# Side-chain replacements in a minibinder against a DUF4406 protein

The target was a DUF4406 domain-containing protein from an unclassified Mesorhizobium.

Target sequence: MDAKVIYLAGPMRGYPEFNYPAFINAAHKLRLAGFMVLNPAEVNHHSSGIRACMTVDMAMICQQAEGIVLLPGWEGSSGARAEVALAECIGIPVKLISEVL

Starting minibinder, 93 residues: GMMSLKERKEALEEAYENGDYDGLLEVMEDFVKDYYEERGEEADLDALLDELKKELPNFSFSYGIIGNKLYFLIYKNEDDIEPIRMVRIEVDN

Structure prediction before any mutation:
Amino acid sequence: MDAKVIYLAGPMRGYPEFNYPAFINAAHKLRLAGFMVLNPAEVNHHSSGIRACMTVDMAMICQQAEGIVLLPGWEGSSGARAEVALAECIGIPVKLISEVL
Amino acid sequence: GMMSLKERKEALEEAYENGDYDGLLEVMEDFVKDYYEERGEEADLDALLDELKKELPNFSFSYGIIGNKLYFLIYKNEDDIEPIRMVRIEVDN
Repeated sequence: MDAKVIYLAGPMRGYPEFNYPAFINAAHKLRLAGFMVLNPAEVNHHSSGIRACMTVDMAMICQQAEGIVLLPGWEGSSGARAEVALAECIGIPVKLISEVL
Repeated sequence: GMMSLKERKEALEEAYENGDYDGLLEVMEDFVKDYYEERGEEADLDALLDELKKELPNFSFSYGIIGNKLYFLIYKNEDDIEPIRMVRIEVDN
């Protein structure tokens, strides 16, 4: 993956702990591999509600992301699917984490 | 002495940025130990960490701070993709 700044997308709602351990683990491995990781789990507050969270997330993607890396289960997440559609719209690459690590 | 959450976060971040894994492990052990002692619970994690250090000489970890929660992810080896254990701590301010 040629992109250096990557946004980490995956399911949160409906998972134990909002799937935060998976996001922390993925960000750690990607950072060790030399990426700058935009991790929505580190930025968002759960109590803010989905509109506030998505506003922040979409801004990170549009303003900073050079690519998106997808966690397992992203297909079942409406937020992650929306982020993939946004990435396609603005022309940045999308990869599964298994394709990057 | 009793370190605040802010002081513990700063120590963790500094050790992580410097690649000081022994320092990271020490801060994690102290944090988990103090957390359980303040709650009047057994320090089961301390015993587990001691066993892991004996059985898993390449033991490593990562952490994440999300709100008032501190997560430690424990790996058998630094290169492992998946952790073997997660410890979650909710902290007072």

Structures and outcomes alike were computed rather than measured, so every verdict on binding traces back to a prediction.

## The binder's first two strands and a loop

The first variant combined G64->V on the binder's first strand with L73->F on its second, and the calculation disfavored it relative to the starting design. Both replacements added hydrophobic bulk. Neither design could be placed reliably on the target, so no contacts explain the decline.

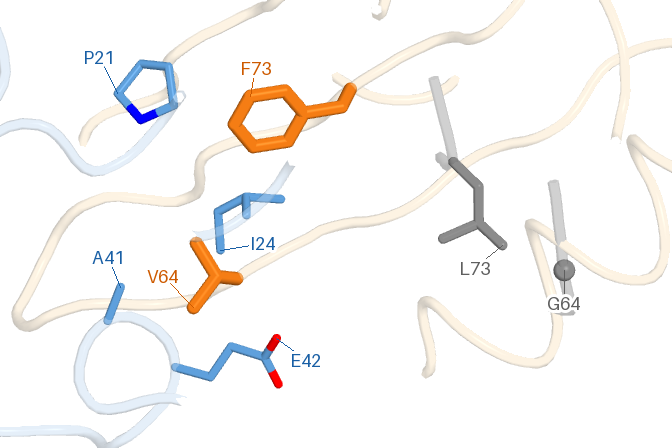
G64->V and L73->F near target P21, I24, A41 and E42, with the old binder laid onto the new pose, old side chains in gray, new ones in orange and target residues in blue. Dashes in these pictures mark polar contacts in a single prediction; only those that persist from model to model count as bonds in the text.

Y71->D, on the second strand of the starting design, was predicted to be damaging. It exchanged a broad aromatic ring for a short, charged side chain that generally suits strands poorly. That may have mattered, but the binding position remained uncertain.

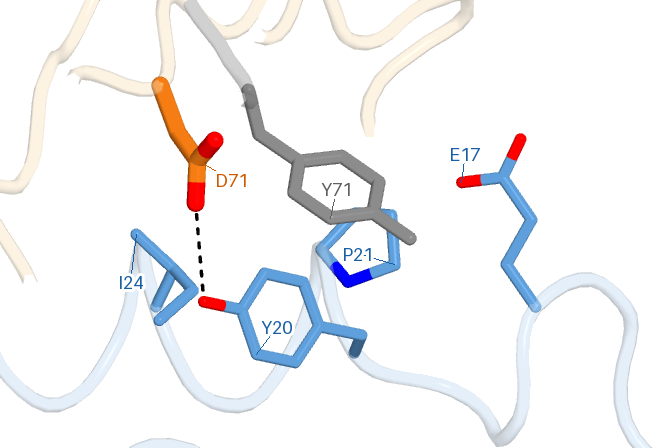
Y71->D with target E17, Y20, P21 and I24.

The next variant joined I66->Y on the first strand to the loop replacements I81->L and E82->L, and the predicted effect was negative. The binder gained a ring and lost a negative charge without finding a dependable orientation. The cost could not be assigned to any one change.

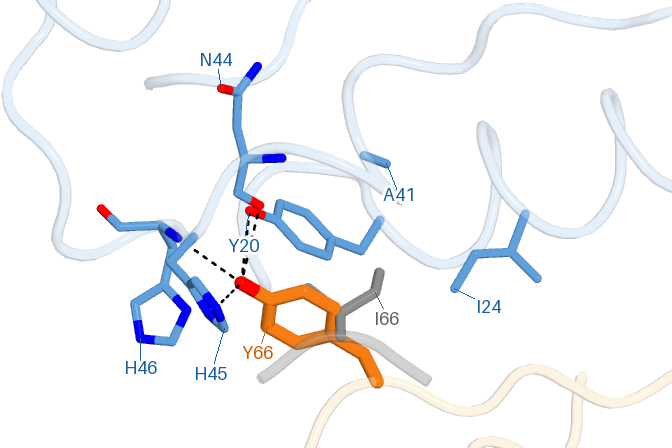
I66->Y among target Y20, I24, A41, N44, H45 and H46.

I66->F alone was disfavored against the starting design. Phenylalanine kept the position hydrophobic but substituted a flat ring for a compact, branched side chain. Both variants with a ring here fared worse, which might reflect a preference for isoleucine's shape, although neither gave trustworthy contacts.

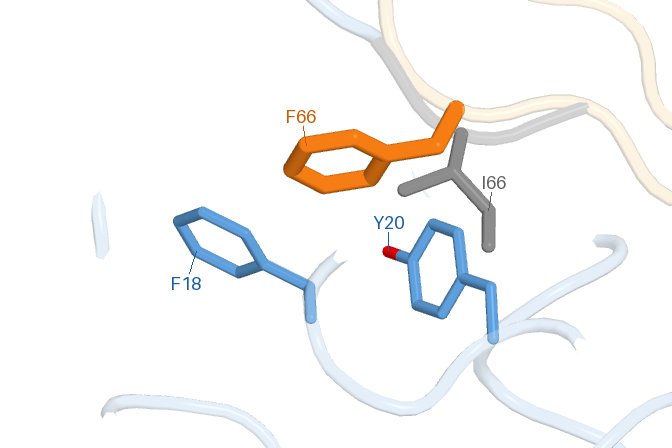
I66->F near target F18 and Y20, with the old binder superimposed on the new pose.

Pairing Y71->L with L73->F had a negative predicted effect. Together they moved an aromatic ring two places along the same face of the binder's second strand. The model still offered no settled interface from which to read a cause.

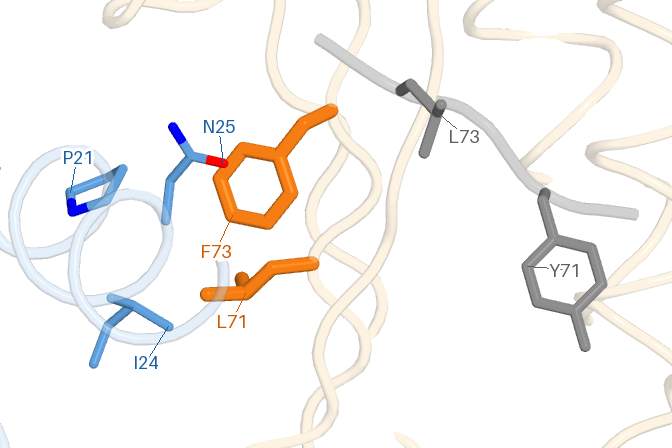
Y71->L and L73->F near target P21, I24 and N25, with the old binder superimposed on the new pose.

Y71->E was predicted to be damaging, leaving the starting sequence as the best design so far. Glutamate reaches farther than aspartate, but it likewise replaced aromatic surface with a negative charge. The two single replacements suggest that acids suited binder position 71 poorly, though the docking was too uncertain to show why.

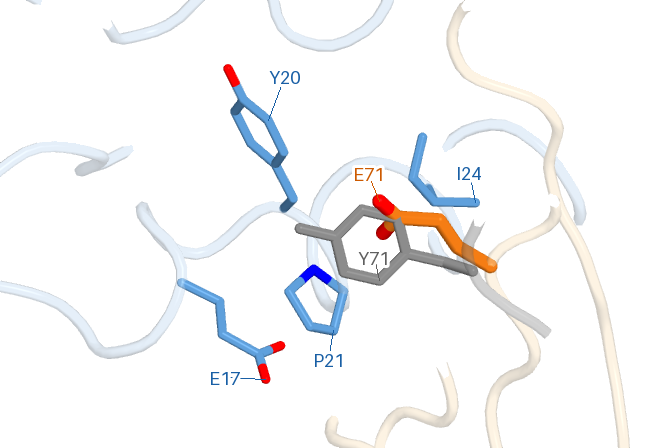
Y71->E with target E17, Y20, P21 and I24.

## Along the target helix from P21 to K29

S62->F, on the binder's first strand, was strongly favored by the calculation and became the best design so far. Where the serine version had no reliable placement, the binder now adopted a defined one, with its F62 resting against target I24 and H28.

Those target residues lie about one helical turn apart, so their side chains form a shared surface. Serine is too small and polar to cover much of such a patch, whereas a phenyl ring can meet both an aliphatic side chain and a histidine ring. The added packing probably anchored the binder, and because the replacement came alone, the gain can be credited to it.

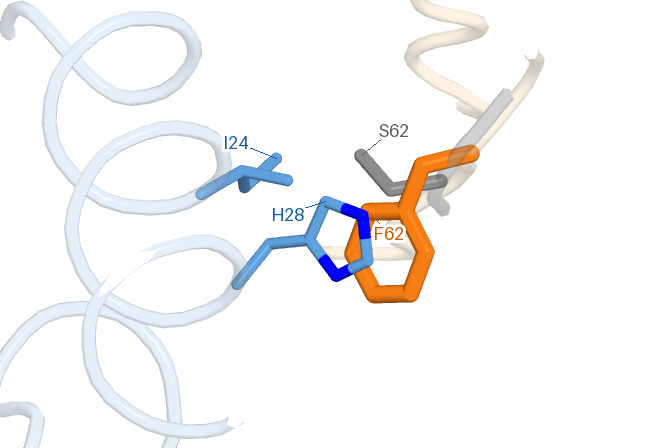
S62->F with target I24 and H28.

On that background, L73->Y, D80->S and I81->L were together predicted to be advantageous, and all three were carried forward. Binder L73 had lain against target I24 and N25. Tyrosine kept those contacts, extended the packing to target P21 and formed a hydrogen bond to that proline's backbone.

In the loop, binder positions 80 and 81 retained their backbone hydrogen bonds to target K29 and N25, respectively, and the new leucine touched target L101 as isoleucine had. Elsewhere, packing was lost between binder Y71 and target E17, and between binder P83 and target N25. The new tyrosine's reach is a plausible source of the gain, but its contribution was not separated from those of the loop changes.

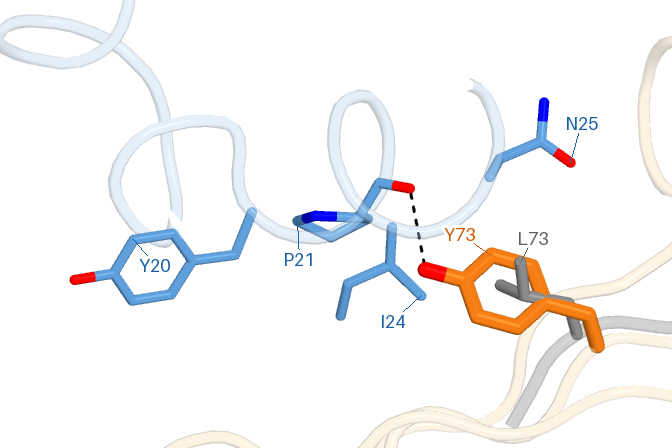
L73->Y with target Y20, P21, I24 and N25.

## In and around the binder's strand pair

G67->E, in the loop linking the binder's first two strands, had a strongly negative predicted effect. The glycine had made no consistent contact with the target, yet with glutamate the binder lost its defined placement. Lost side-chain contacts therefore cannot explain the result. Glycine may have allowed a turn that other residues find difficult, or the added acid may have been repelled by nearby target E17.

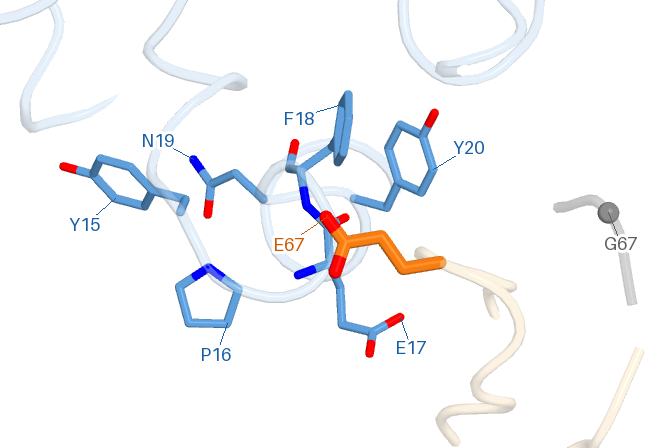
G67->E beside the target stretch from Y15 to Y20, with the variant laid onto the earlier design's pose.

The calculation heavily disfavored G64->L combined with Y71->F. In the best design so far, binder G64 only grazed target I24, while binder Y71 hydrogen-bonded to target E17 and lay across target Y20, P21 and I24. The variant had no dependable binding position.

Phenylalanine preserves the ring but lacks the hydroxyl with which tyrosine can bond to a carboxylate. Leucine, meanwhile, may have crowded a place where glycine let the strand approach the target helix. Either change, or both, could have been responsible.

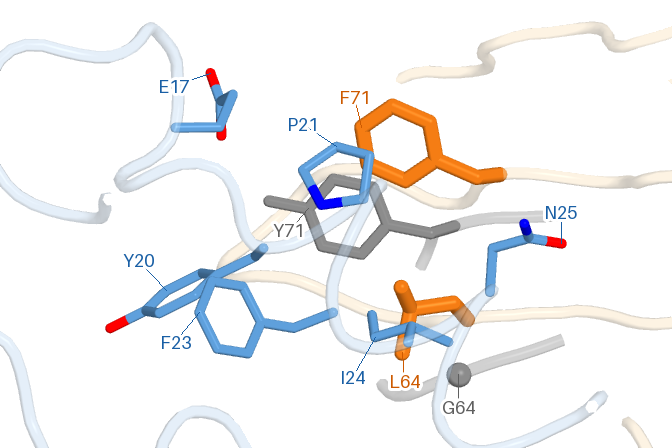
G64->L and Y71->F near target E17, Y20, P21 and I24, with the variant laid onto the earlier design's pose.

L56->Y, in a binder loop ahead of the first strand, had a positive predicted effect and was kept. Neither leucine nor tyrosine made a lasting contact with the target, so the contacts do not explain the improvement. An indirect effect on the binder's own fold is possible.

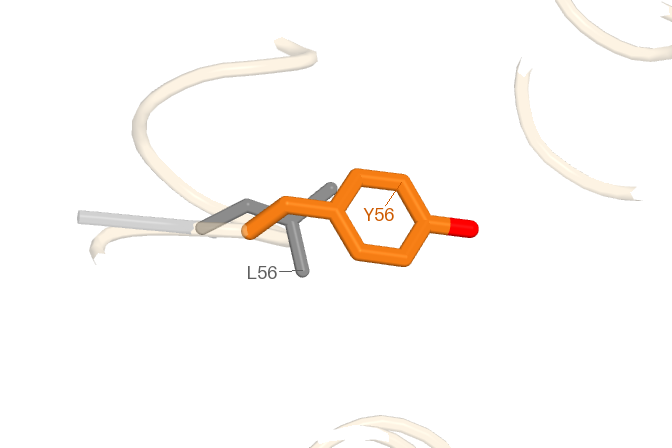
L56->Y, with no target residue close enough to be drawn.

## Facing target I24, H28 and E17

F62->L was predicted to be severely damaging. The binder's phenylalanine had spanned target I24 and H28, and with leucine the complex no longer had a clear arrangement. Since leucine is also hydrophobic, a nonpolar side chain was apparently not enough here. The length and flat face of the ring probably mattered as well.

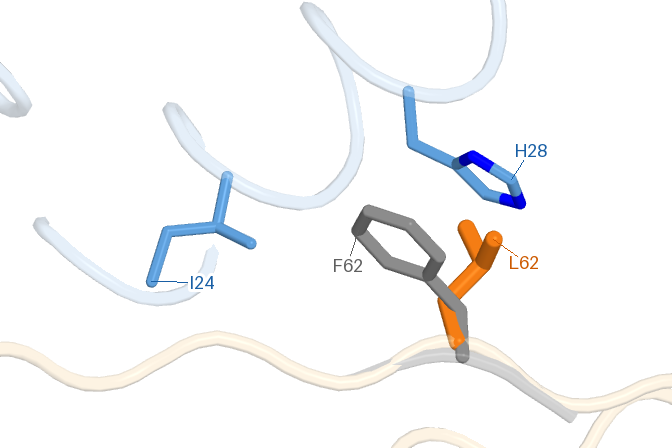
F62->L near target I24 and H28, with the variant laid onto the earlier design's pose.

A variant carrying F62->I, E82->I and R88->Q was strongly disfavored. Beforehand, binder F62 had covered target I24 and H28, binder E82 had hydrogen-bonded to target N25, and binder R88 on the third strand had leaned against target E17 and formed a salt bridge with it. Afterward, no reliable interface remained.

Each replacement removed a different kind of chemistry: an aromatic face, a side chain able to accept hydrogen bonds, and a positive charge. The result fits a need for the ring at binder position 62, but it does not establish how much the other two positions contributed.

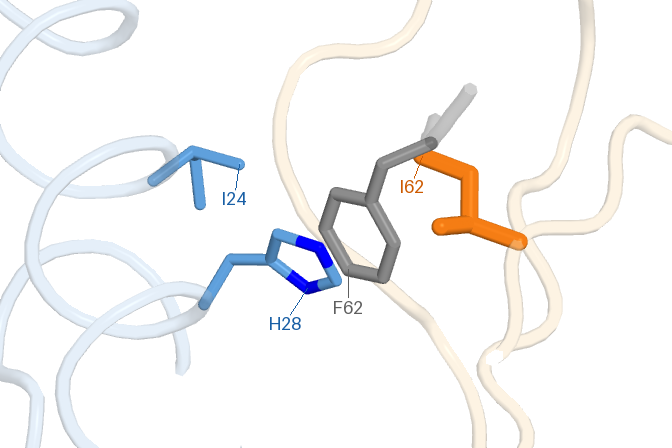
F62->I with target I24 and H28.

K69->I and Y73->F, both on the second strand, were favored as a pair and entered the best design so far. Binder K69 had rested against target E17, which isoleucine only brushed. Binder F73 stayed against target P21 and I24 but gave up tyrosine's hydrogen bond to the P21 backbone and its packing against target N25.

The contacts thus thinned while the prediction improved, so they do not account for the gain. Isoleucine may have stabilized the strand, or phenylalanine may have suited the nonpolar patch without the cost of burying a hydroxyl. Phenylalanine at binder position 73 had also appeared in two disfavored early variants, but with other companion replacements and before binder F62 was present, so its value may depend on context.

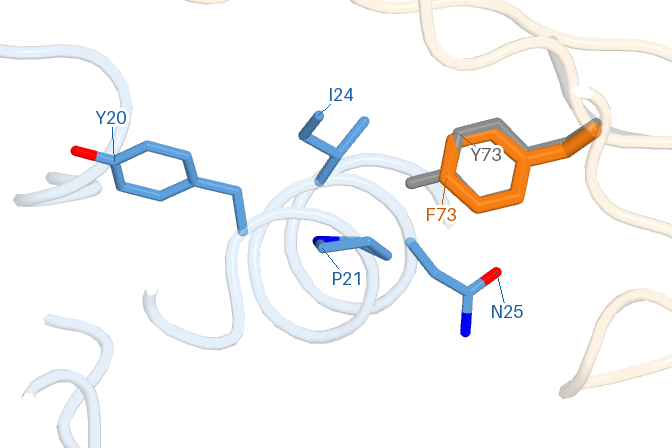
Y73->F with target Y20, P21, I24 and N25.

## The loop beside target L101 and the binder's first helix

For F62->L together with L81->D, the predicted effect was large and negative. This time the binder kept a defined placement, which showed what had changed. Binder L62 still reached target H28 but no longer met target I24. Binder D81 preserved the backbone hydrogen bond to target N25 while losing leucine's contact with target L101.

A backbone bond can survive a change of side chain, but aspartate is a poor partner for a nonpolar surface. Since F62->L had already been very damaging alone in an earlier background, the share owed to L81->D is unknown.

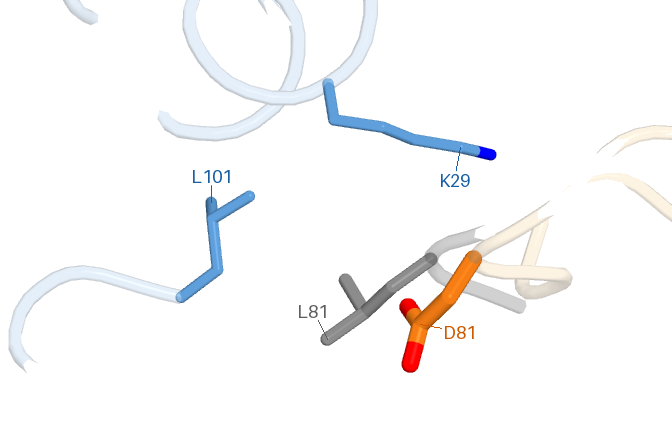
L81->D with target K29 and L101.

N18->D, in the binder's first helix, was predicted to be tolerated, with essentially no change, and was not carried forward. Neither residue engaged the target consistently. Adding a charge while keeping nearly the same shape apparently mattered little at this position.

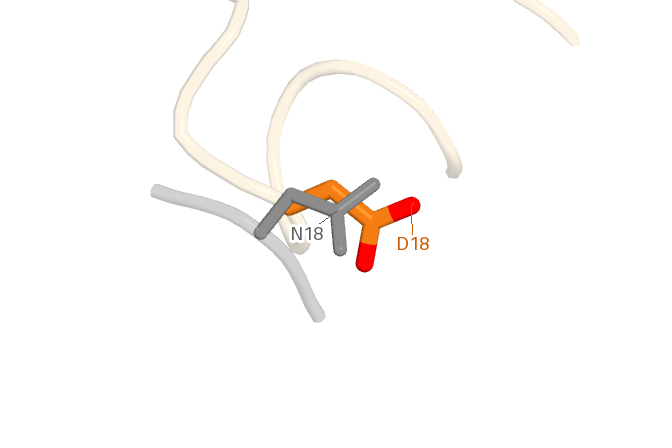
N18->D, with no target residue close enough to be drawn.

## The interface as a whole

The best design overall was the one produced by K69->I and Y73->F. It differed from the start by L56->Y, S62->F, K69->I, L73->F (by way of tyrosine), D80->S and I81->L. The calculation favored it far above the starting design and modelled its interface with confidence.

Final sequence: GMMSLKERKEALEEAYENGDYDGLLEVMEDFVKDYYEERGEEADLDALLDELKKEYPNFSFFYGIIGNILYFFIYKNEDSLEPIRMVRIEVDN

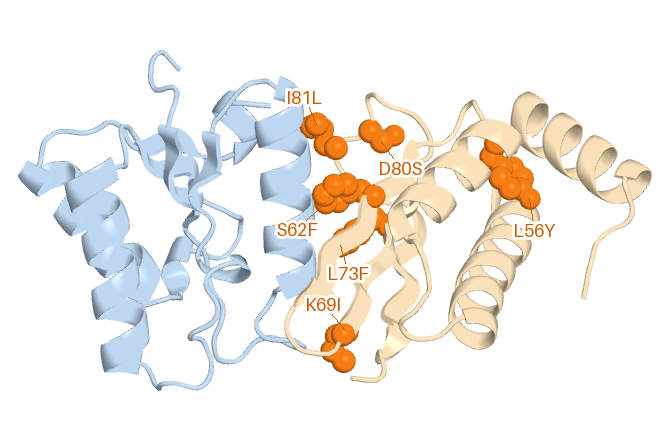
The whole final complex, with the target in pale blue, the binder in pale orange and side chains that differ from the start as orange spheres.

The predictions favor a binder that lays aromatic and other hydrophobic side chains across target Y20, P21, I24 and H28. The clearest preference is for phenylalanine at binder position 62, bridging target I24 and H28. Binder Y71 combines a ring against target E17, Y20, P21 and I24 with a hydrogen bond to E17, while binder F73 covers target P21 and I24. Aliphatic side chains extend the patch, with binder I66 against target Y20, I24 and A41, and binder M86 against target P21.

Polar contacts complete the modelled interface. Binder R88 supplies a positive charge for target E17, and binder E82 and Y75 hydrogen-bond to target N25, with that tyrosine also lying against target N25, H28 and K29. The backbones of binder S80 and L81 bond to target K29 and N25, respectively, and the leucine side chain meets target L101. None of these positions was changed alone, so their individual importance is less certain.

The predictions argue against serine or an aliphatic substitute at binder position 62 and against glutamate in place of binder G67. Acids at position 71 and rings at position 66 were also disfavored, though only before the binder had a defined placement. Added bulk at position 64 and aspartate at position 81 deserve caution, with the evidence coming solely from combined replacements.